# A helical minibinder against cytochrome c556

An aspartate sits near the middle of this site on cytochrome c556 from Thalassobaculaceae, on a helix that runs from a group of glutamates toward a threonine, an arginine and a valine. A 94-residue minibinder lays its second and fourth helices against this surface. Nothing here has been assayed: the structures and all effects on binding are a model's predictions.

Target sequence: MRRFPRFAASAGLCALFAAALVPAPSVQAHDGATGIVKERMDLMKALGDDVKRLARMFKGETSYDPEAISAVAARIERRAGGDMLELFPEGSSGHPSEAKQDIWRHWPEFEAKADELATRASVLAAVADAGKGDARAAFGRLAGIRKACHQDFKED

Starting binder sequence: MSPRFAALAEIARRSGNKQLQREGEEIFAWAVRILGEMFTPDQIRRAQASVARGPDNADDPELAALTKKVVAVHTLIMTQATKILQRRVDRYLR

Computed backbone of the complex, before any changes:
């Protein structure tokens, strides 16, 4: 992959109230520039919750429901890929946080992971009713790419 | 190869933009790799041959089930690959 996007300076770089509010994603809620940062943190939380919901079905902790698996996977697919990438605009100069800097320094890798997340979710949705073995394998790939994206680009 | 992906790949080839052409080839190879994670080469070949024959009364339920699954997964993978290639064409040829 290739192409550095331009460095995105972050209008979304929050001046943190580090002392009182170590928080939570909500550190971003005190600043107009934090609006898009809040949106992408909310997206990542929603994706995590959806992956956990799927995991519980495959572990037998909740009922195995192929229709629900397909619906959750379709929701993940819609939120990933291009829609996810829109929450990470490049575009201003300046000094983003390390997490932001790593994303835009490694934009081709981030873009590829967002696209693969959407693709793996689409595969899971397609095979959800084709047998638990195939669905489990597809879910393992989906969870793996989300985990890899987290390890490379989260919270820093 | 899906008709939409093939059309975008042709646009990329005619553009003369070598980077776009390379990215198109990489996207296709990536799509093939993902399909290969689900199915062996023999399963893919058998499914393709079954599709090419058309409606077949061979009464082979396992081949019919395999073919349906391969077609469904291939279609969705290629839908995503097409979205990706469309984005790259838009980026390089604007």
């Amino acid at each position: 992959m290739r192409r550095f996007p331009r460095f995105a300076a972050s209008a979304g770089l929050c001046a943190l109230f580090a002392a009182a509010l170590v928080p939570a994603p909500s550190v971003q809620a005190h600043d107009g520039a934090t609006g898009i940062v809040k949106e992408r943190m909310d997206l990542m939380k929603a994706l995590g919750d959806d992956v956990k919901r799927l995991a519980r079905m495959f572990k037998g902790e909740t009922s195995y429901d192929p229709e629900a698996i397909s619906a959750v996977a379709a929701r993940i697919e819609r939120r990933a890929g291009g829609d996810m990438l829109e929450l990470f605009p490049e575009g201003s100069s300046g000094h983003p946080s390390e997490a932001k800097q790593d994303i835009w320094r490694h934009w081709p890798e981030f873009e590829a992971k967002a696209d693969e997340l959407a693709t793996r979710a689409s595969v899971l949705a397609a095979v959800a009713d084709a047998g638990k073995g195939d669905a489990r394998a597809a879910f393992g790939r989906l969870a793996g790419i989300r985990k890899a994206c987290h390890q490379d680009f989260k919270e820093d | 190869m899906s008709p939409r992906f093939a059309a975008l790949a042709e646009i990329a080839r005619r553009s003369g933009n070598k980077q776009l052409q390379r990215e198109g080839e990489e996207i296709f190879a990536w799509a093939v790799r993902i399909l290969g994670e689900m199915f062996t080469p023999d399963q893919i070949r058998r499914a393709q041959a079954s599709v090419a024959r058309g409606p077949d009364n061979a009464d082979d339920p396992e081949l019919a089930a395999l073919t349906k699954k391969v077609v469904a997964v291939h279609t969705l993978i290629m839908t995503q690959a097409t979205k990706i290639l469309q984005r790259r064409v838009d980026r390089y040829l604007r």

The aspartate is the target's D115. In the starting design, binder helix 4 rests I84 against it, while R87 and R88 form salt bridges with both D115 and its neighbour E111. Binder helix 2 brings W30, I34, E37 and M38 to the target's stretch from E116 to V123. Each mutant is made from the current lead and compared with it, beginning with this design.

## The middle of the target helix

I34T, on binder helix 2, is predicted to bind far worse. The isoleucine lies against target R120, whereas threonine only grazes R120 and T119. The binder also moves, and its K69 loses contact with target A130. An arginine has a hydrocarbon stem that can support a nonpolar neighbour, and the shorter, more polar threonine probably covers it poorly. The starting design remains the current lead.

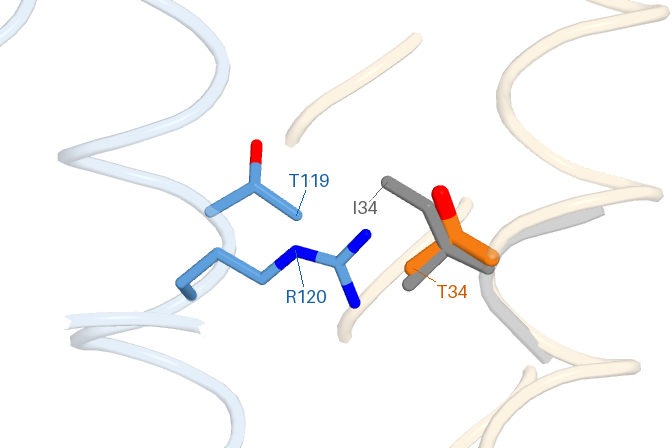
I34T beside target T119 and R120, with the old side chain in gray, the new one in orange and the target's residues in blue. Dashes in these pictures mark polar contacts in a single prediction; the text goes by what most predictions agree on, which may be fewer bonds.

I84A, on helix 4, gives a large predicted gain. Alanine still touches target D115, as isoleucine does. Elsewhere, binder W30 trades target E116 for D115, binder E23 reaches target P108 while coming near the like-charged E111, and binder K69 leaves target A130. A plausible reading is that a bulky, branched hydrophobe crowds the aspartate, while a methyl group lets the surrounding side chains settle. This mutant becomes the current lead, and A84 is carried forward.

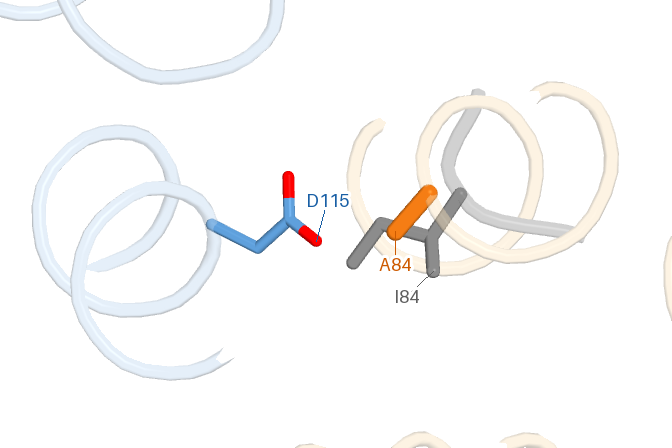
I84A and the target's D115.

Back on helix 2, I34W ranks lower than the current lead. In this background the isoleucine contacts target T119 and R120; tryptophan keeps both and adds E116. The contacts alone do not explain the loss. Taken with the threonine result, it suggests that the position suits a medium-sized aliphatic side chain, and that an indole ring may be awkward to accommodate. I34 stays.

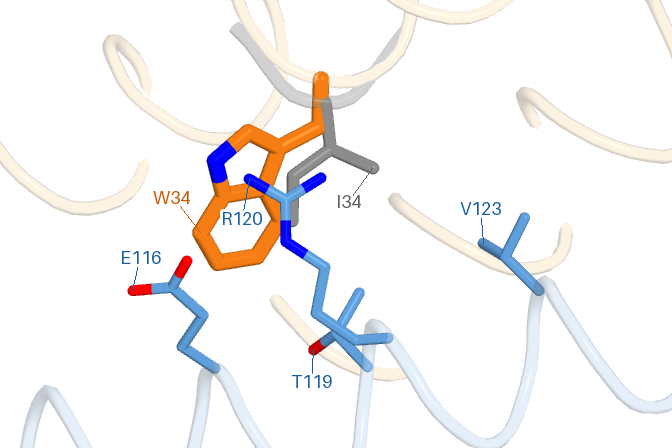
I34W among target E116, T119, R120 and V123.

The helix 4 mutation I77S is predicted to impair binding. Binder I77 sits against target T119 and V123, whose methyl groups offer a nonpolar patch on an otherwise highly charged helix. Serine hardly reaches either residue. The likely cost is the loss of hydrophobic packing, for which a small hydroxyl-bearing side chain is a poor substitute, and the isoleucine is retained.

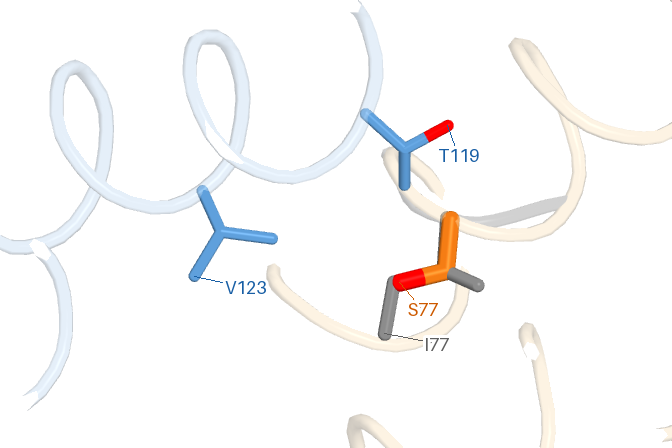
I77S opposite target T119 and V123.

## The acidic patch around E111 and D115

R87Y, farther along helix 4, brings a large predicted loss. The arginine lies along target L85 and E111 and forms salt bridges with E111 and D115. Tyrosine gives all of this up and rests against target G82 instead. Although it is also a large side chain, it has no positive charge to offer the carboxylates, and its new contact appears to be little compensation. The current lead keeps R87.

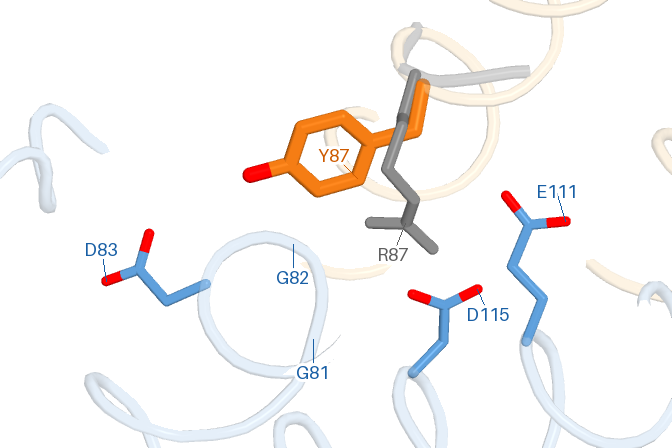
R87Y with target G81, G82, D83, E111 and D115, the old binder superimposed on the new pose.

With A84E, the binder is far less likely to bind, by the model. Glutamate keeps the contact that alanine makes with target D115, but places a negative charge beside it. The binder repositions, separating its W30 from target D115 and its I77 from target T119, and breaking a salt bridge between its R33 and target E116. Charge repulsion and added bulk probably both contribute, with effects that reach across both binder helices. The mutation is dropped.

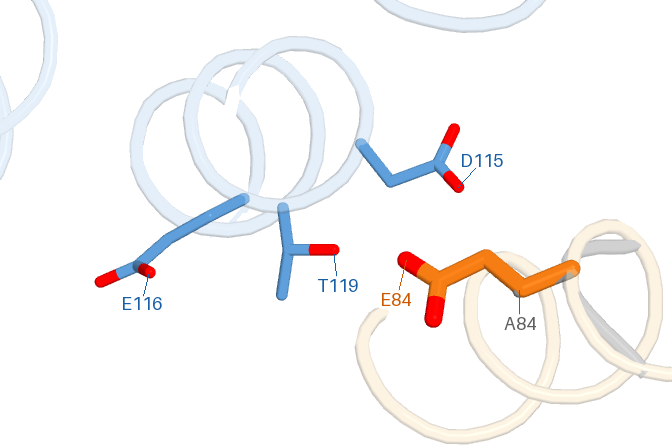
A84E near target D115, E116 and T119, with the old binder overlaid on the new pose.

R88H, also on helix 4, is predicted to bind worse. Histidine stays in contact with target E111 and makes a hydrogen bond to it, but the arginine's salt bridges to E111 and D115 are gone. Binder E23 no longer sits close to target E111, yet any relief from that repulsion is evidently not enough. Histidine is shorter and mostly uncharged at neutral pH, so it probably serves this acidic patch less well. R88 remains.

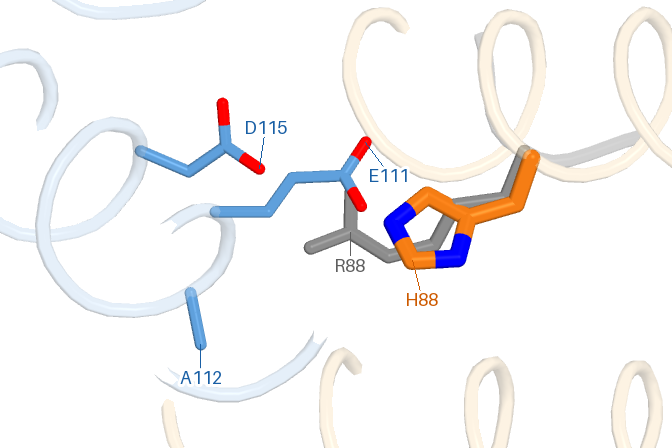
R88H alongside target E111, A112 and D115.

R87D ranks far below the current lead. Where arginine reaches target L85, E111 and D115, aspartate finds no lasting partner. It is short, and it carries the same charge as the patch it faces. Since a neutral aromatic and an acid both fare badly here, position 87 seems to depend on the combination of reach and positive charge, and the arginine is kept.

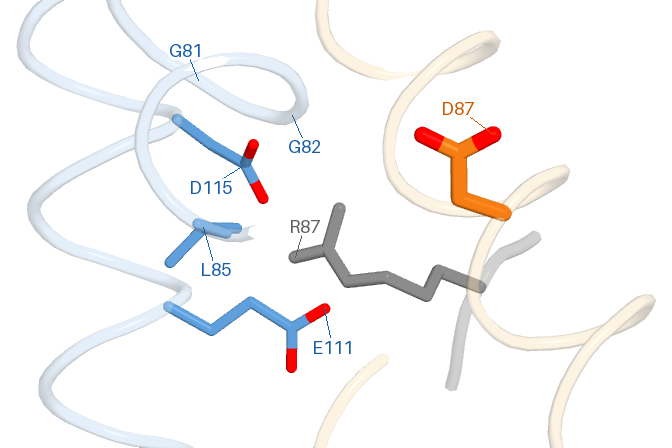
R87D with target G81, G82, L85, E111 and D115.

## Between D115 and T119

W30M, on helix 2, is predicted to improve binding. Tryptophan in the current lead lies against target D115 and T119; methionine keeps T119 and exchanges D115 for E116 as the binder adjusts its position. A slender, flexible side chain may fit this polar surface more easily than a rigid indole, although the contacts do not establish that. The mutant becomes the current lead, now carrying M30 together with A84.

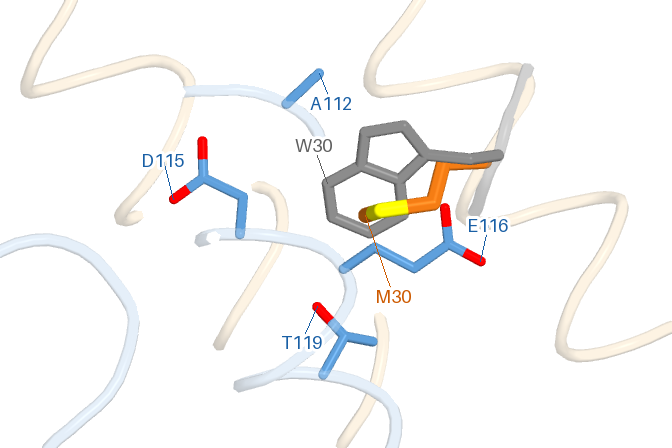
W30M beside target A112, D115, E116 and T119.

A84R, made on this new background, is a predicted loss. Locally the arginine looks attractive: beyond alanine's simple contact, it forms a salt bridge with target D115 and hydrogen bonds to the D115 backbone and to T119. But the binder is displaced, its M30 and I77 both come off target T119, and its Q80 no longer packs against target E77. Alanine has now outranked isoleucine, glutamate and arginine, which suggests that small size matters more here than complementary charge. A84 stays.

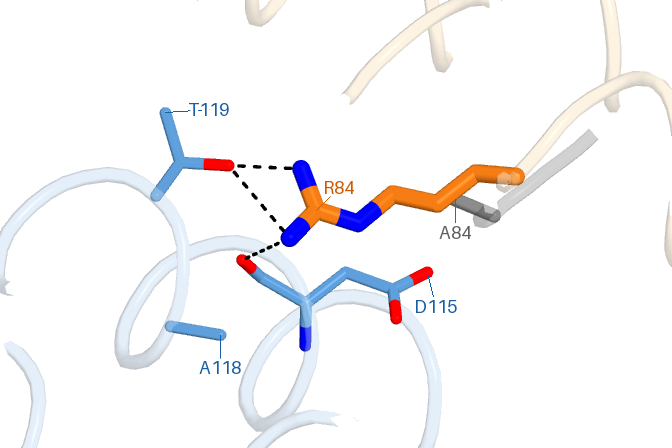
A84R next to target D115, A118 and T119.

## Around the rim of the interface

K83S, on helix 4, leaves predicted binding about the same. The lysine forms a salt bridge with target E77, while serine has no consistent contact with the target. The binder moves, and its Q80 again loses its packing against that glutamate. A salt bridge near the rim may be worth little because water solvates both partners well. With no gain, the current lead keeps K83.

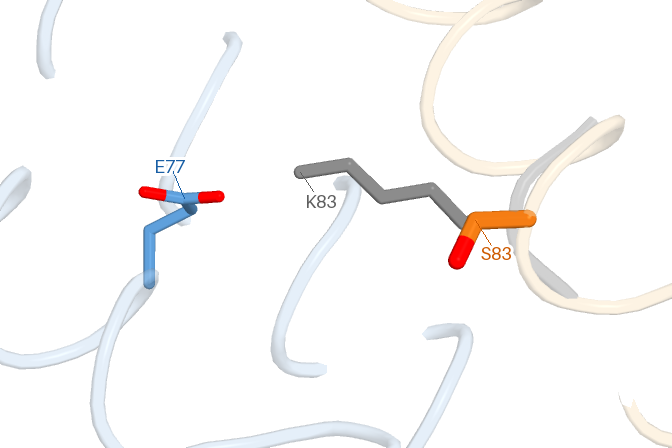
K83S and the target's E77.

L76F ranks level with the current lead. This helix 4 leucine only brushes target S122 and A126, and phenylalanine makes fuller contact with A126, accompanied by a change in the binder's placement. An alanine offers little surface to an aromatic ring, which may be why the closer contact brings no predicted benefit. The mutation is not carried forward.

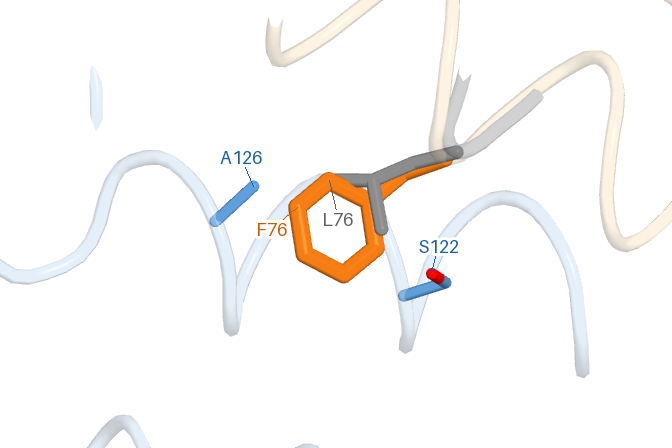
L76F facing target S122 and A126.

On helix 2, M30Q is predicted to bind about as well as the current lead. Glutamine retains methionine's contact with target E116 but not with T119, and as the binder resettles, its Q80 stops packing against target E77. Glutamine and methionine are similar in length and flexibility but differ in polarity. Their tie suggests that the gain from W30M owes more to removing the bulky ring than to anything special about methionine. M30 is retained.

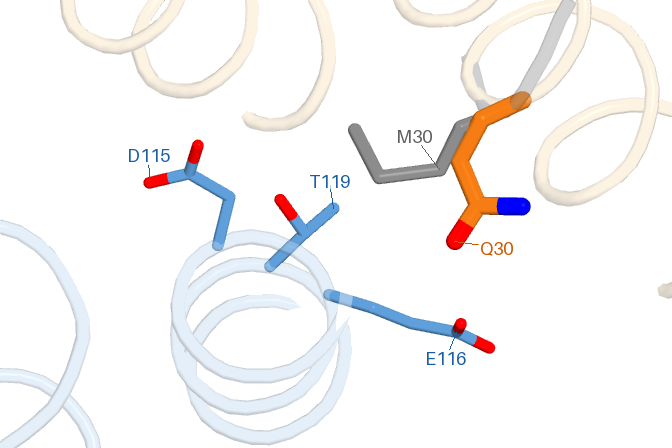
M30Q near target D115, E116 and T119.

E37M, farther along helix 2, makes no appreciable difference to predicted binding. Glutamate forms salt bridges with target R120 and R141, and methionine replaces these with nonpolar contact against the same arginines. In the altered pose, binder M30 reaches target D115 and binder M38 reaches target D134 and A137, while binder Q80 leaves target A118 and binder K83 loses its salt bridge to target E77. The gains and losses may roughly cancel, and E37 stays.

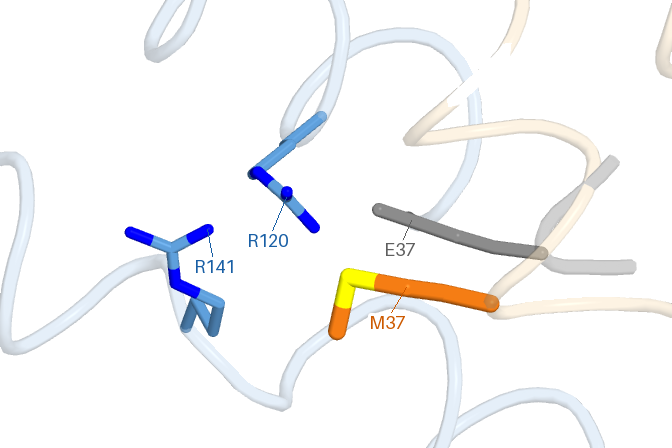
E37M with target R120 and R141.

R91L, near the end of helix 4, also ranks about the same as the current lead. The arginine's salt bridge with target E111 disappears, leucine makes no persistent contact, and the binder shifts. Binder R87 and R88 already engage that glutamate in the current lead, so a further positive charge may be largely redundant. The mutation is not kept.

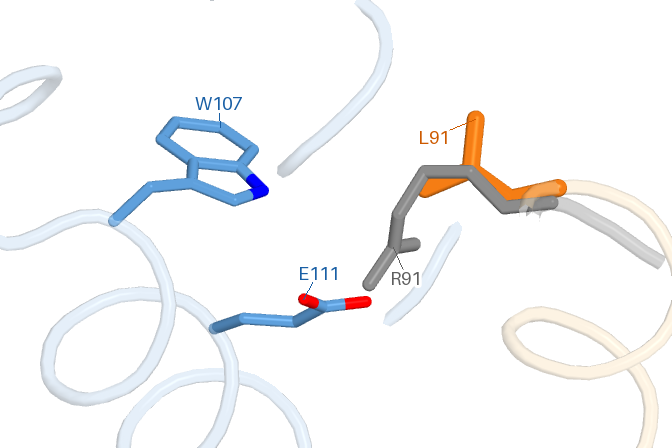
R91L beside target W107 and E111.

## The interface as a whole

The highest-ranked design of the series carries I84A and W30M. It is predicted to bind far better than the starting design, and its interface is modelled with confidence.

Final binder sequence: MSPRFAALAEIARRSGNKQLQREGEEIFAMAVRILGEMFTPDQIRRAQASVARGPDNADDPELAALTKKVVAVHTLIMTQATKALQRRVDRYLR

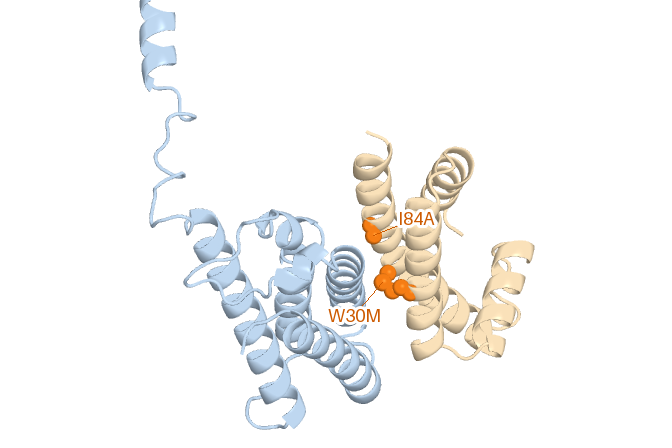
The whole final complex, with the target in pale blue, the binder in pale orange and the changed side chains, M30 and A84, as orange spheres.

The predictions favor a binder that meets the target's E111 and D115 with long, positively charged side chains at positions 87 and 88. Arginine ranks best among the residues tried at both, and replacing it at 87 with tyrosine or aspartate is especially costly. Binder position 84, directly against D115, is best kept small: alanine is preferred even to an arginine that pairs with the aspartate, and a branched hydrophobe or an acid there should be avoided.

Farther along the target helix, the predictions favor medium-sized aliphatic side chains, with binder I34 against target T119 and R120 and binder I77 against target T119 and V123. Small polar replacements rank lower at both positions, as does tryptophan at 34. At binder position 30, a flexible side chain such as methionine or glutamine is preferable to tryptophan. Binder positions 37, 76, 83 and 91 each tolerate the one substitution tried, so the modelled interface seems to rely less on its outer salt bridges than on the central arginines, the isoleucines and an uncrowded fit over D115.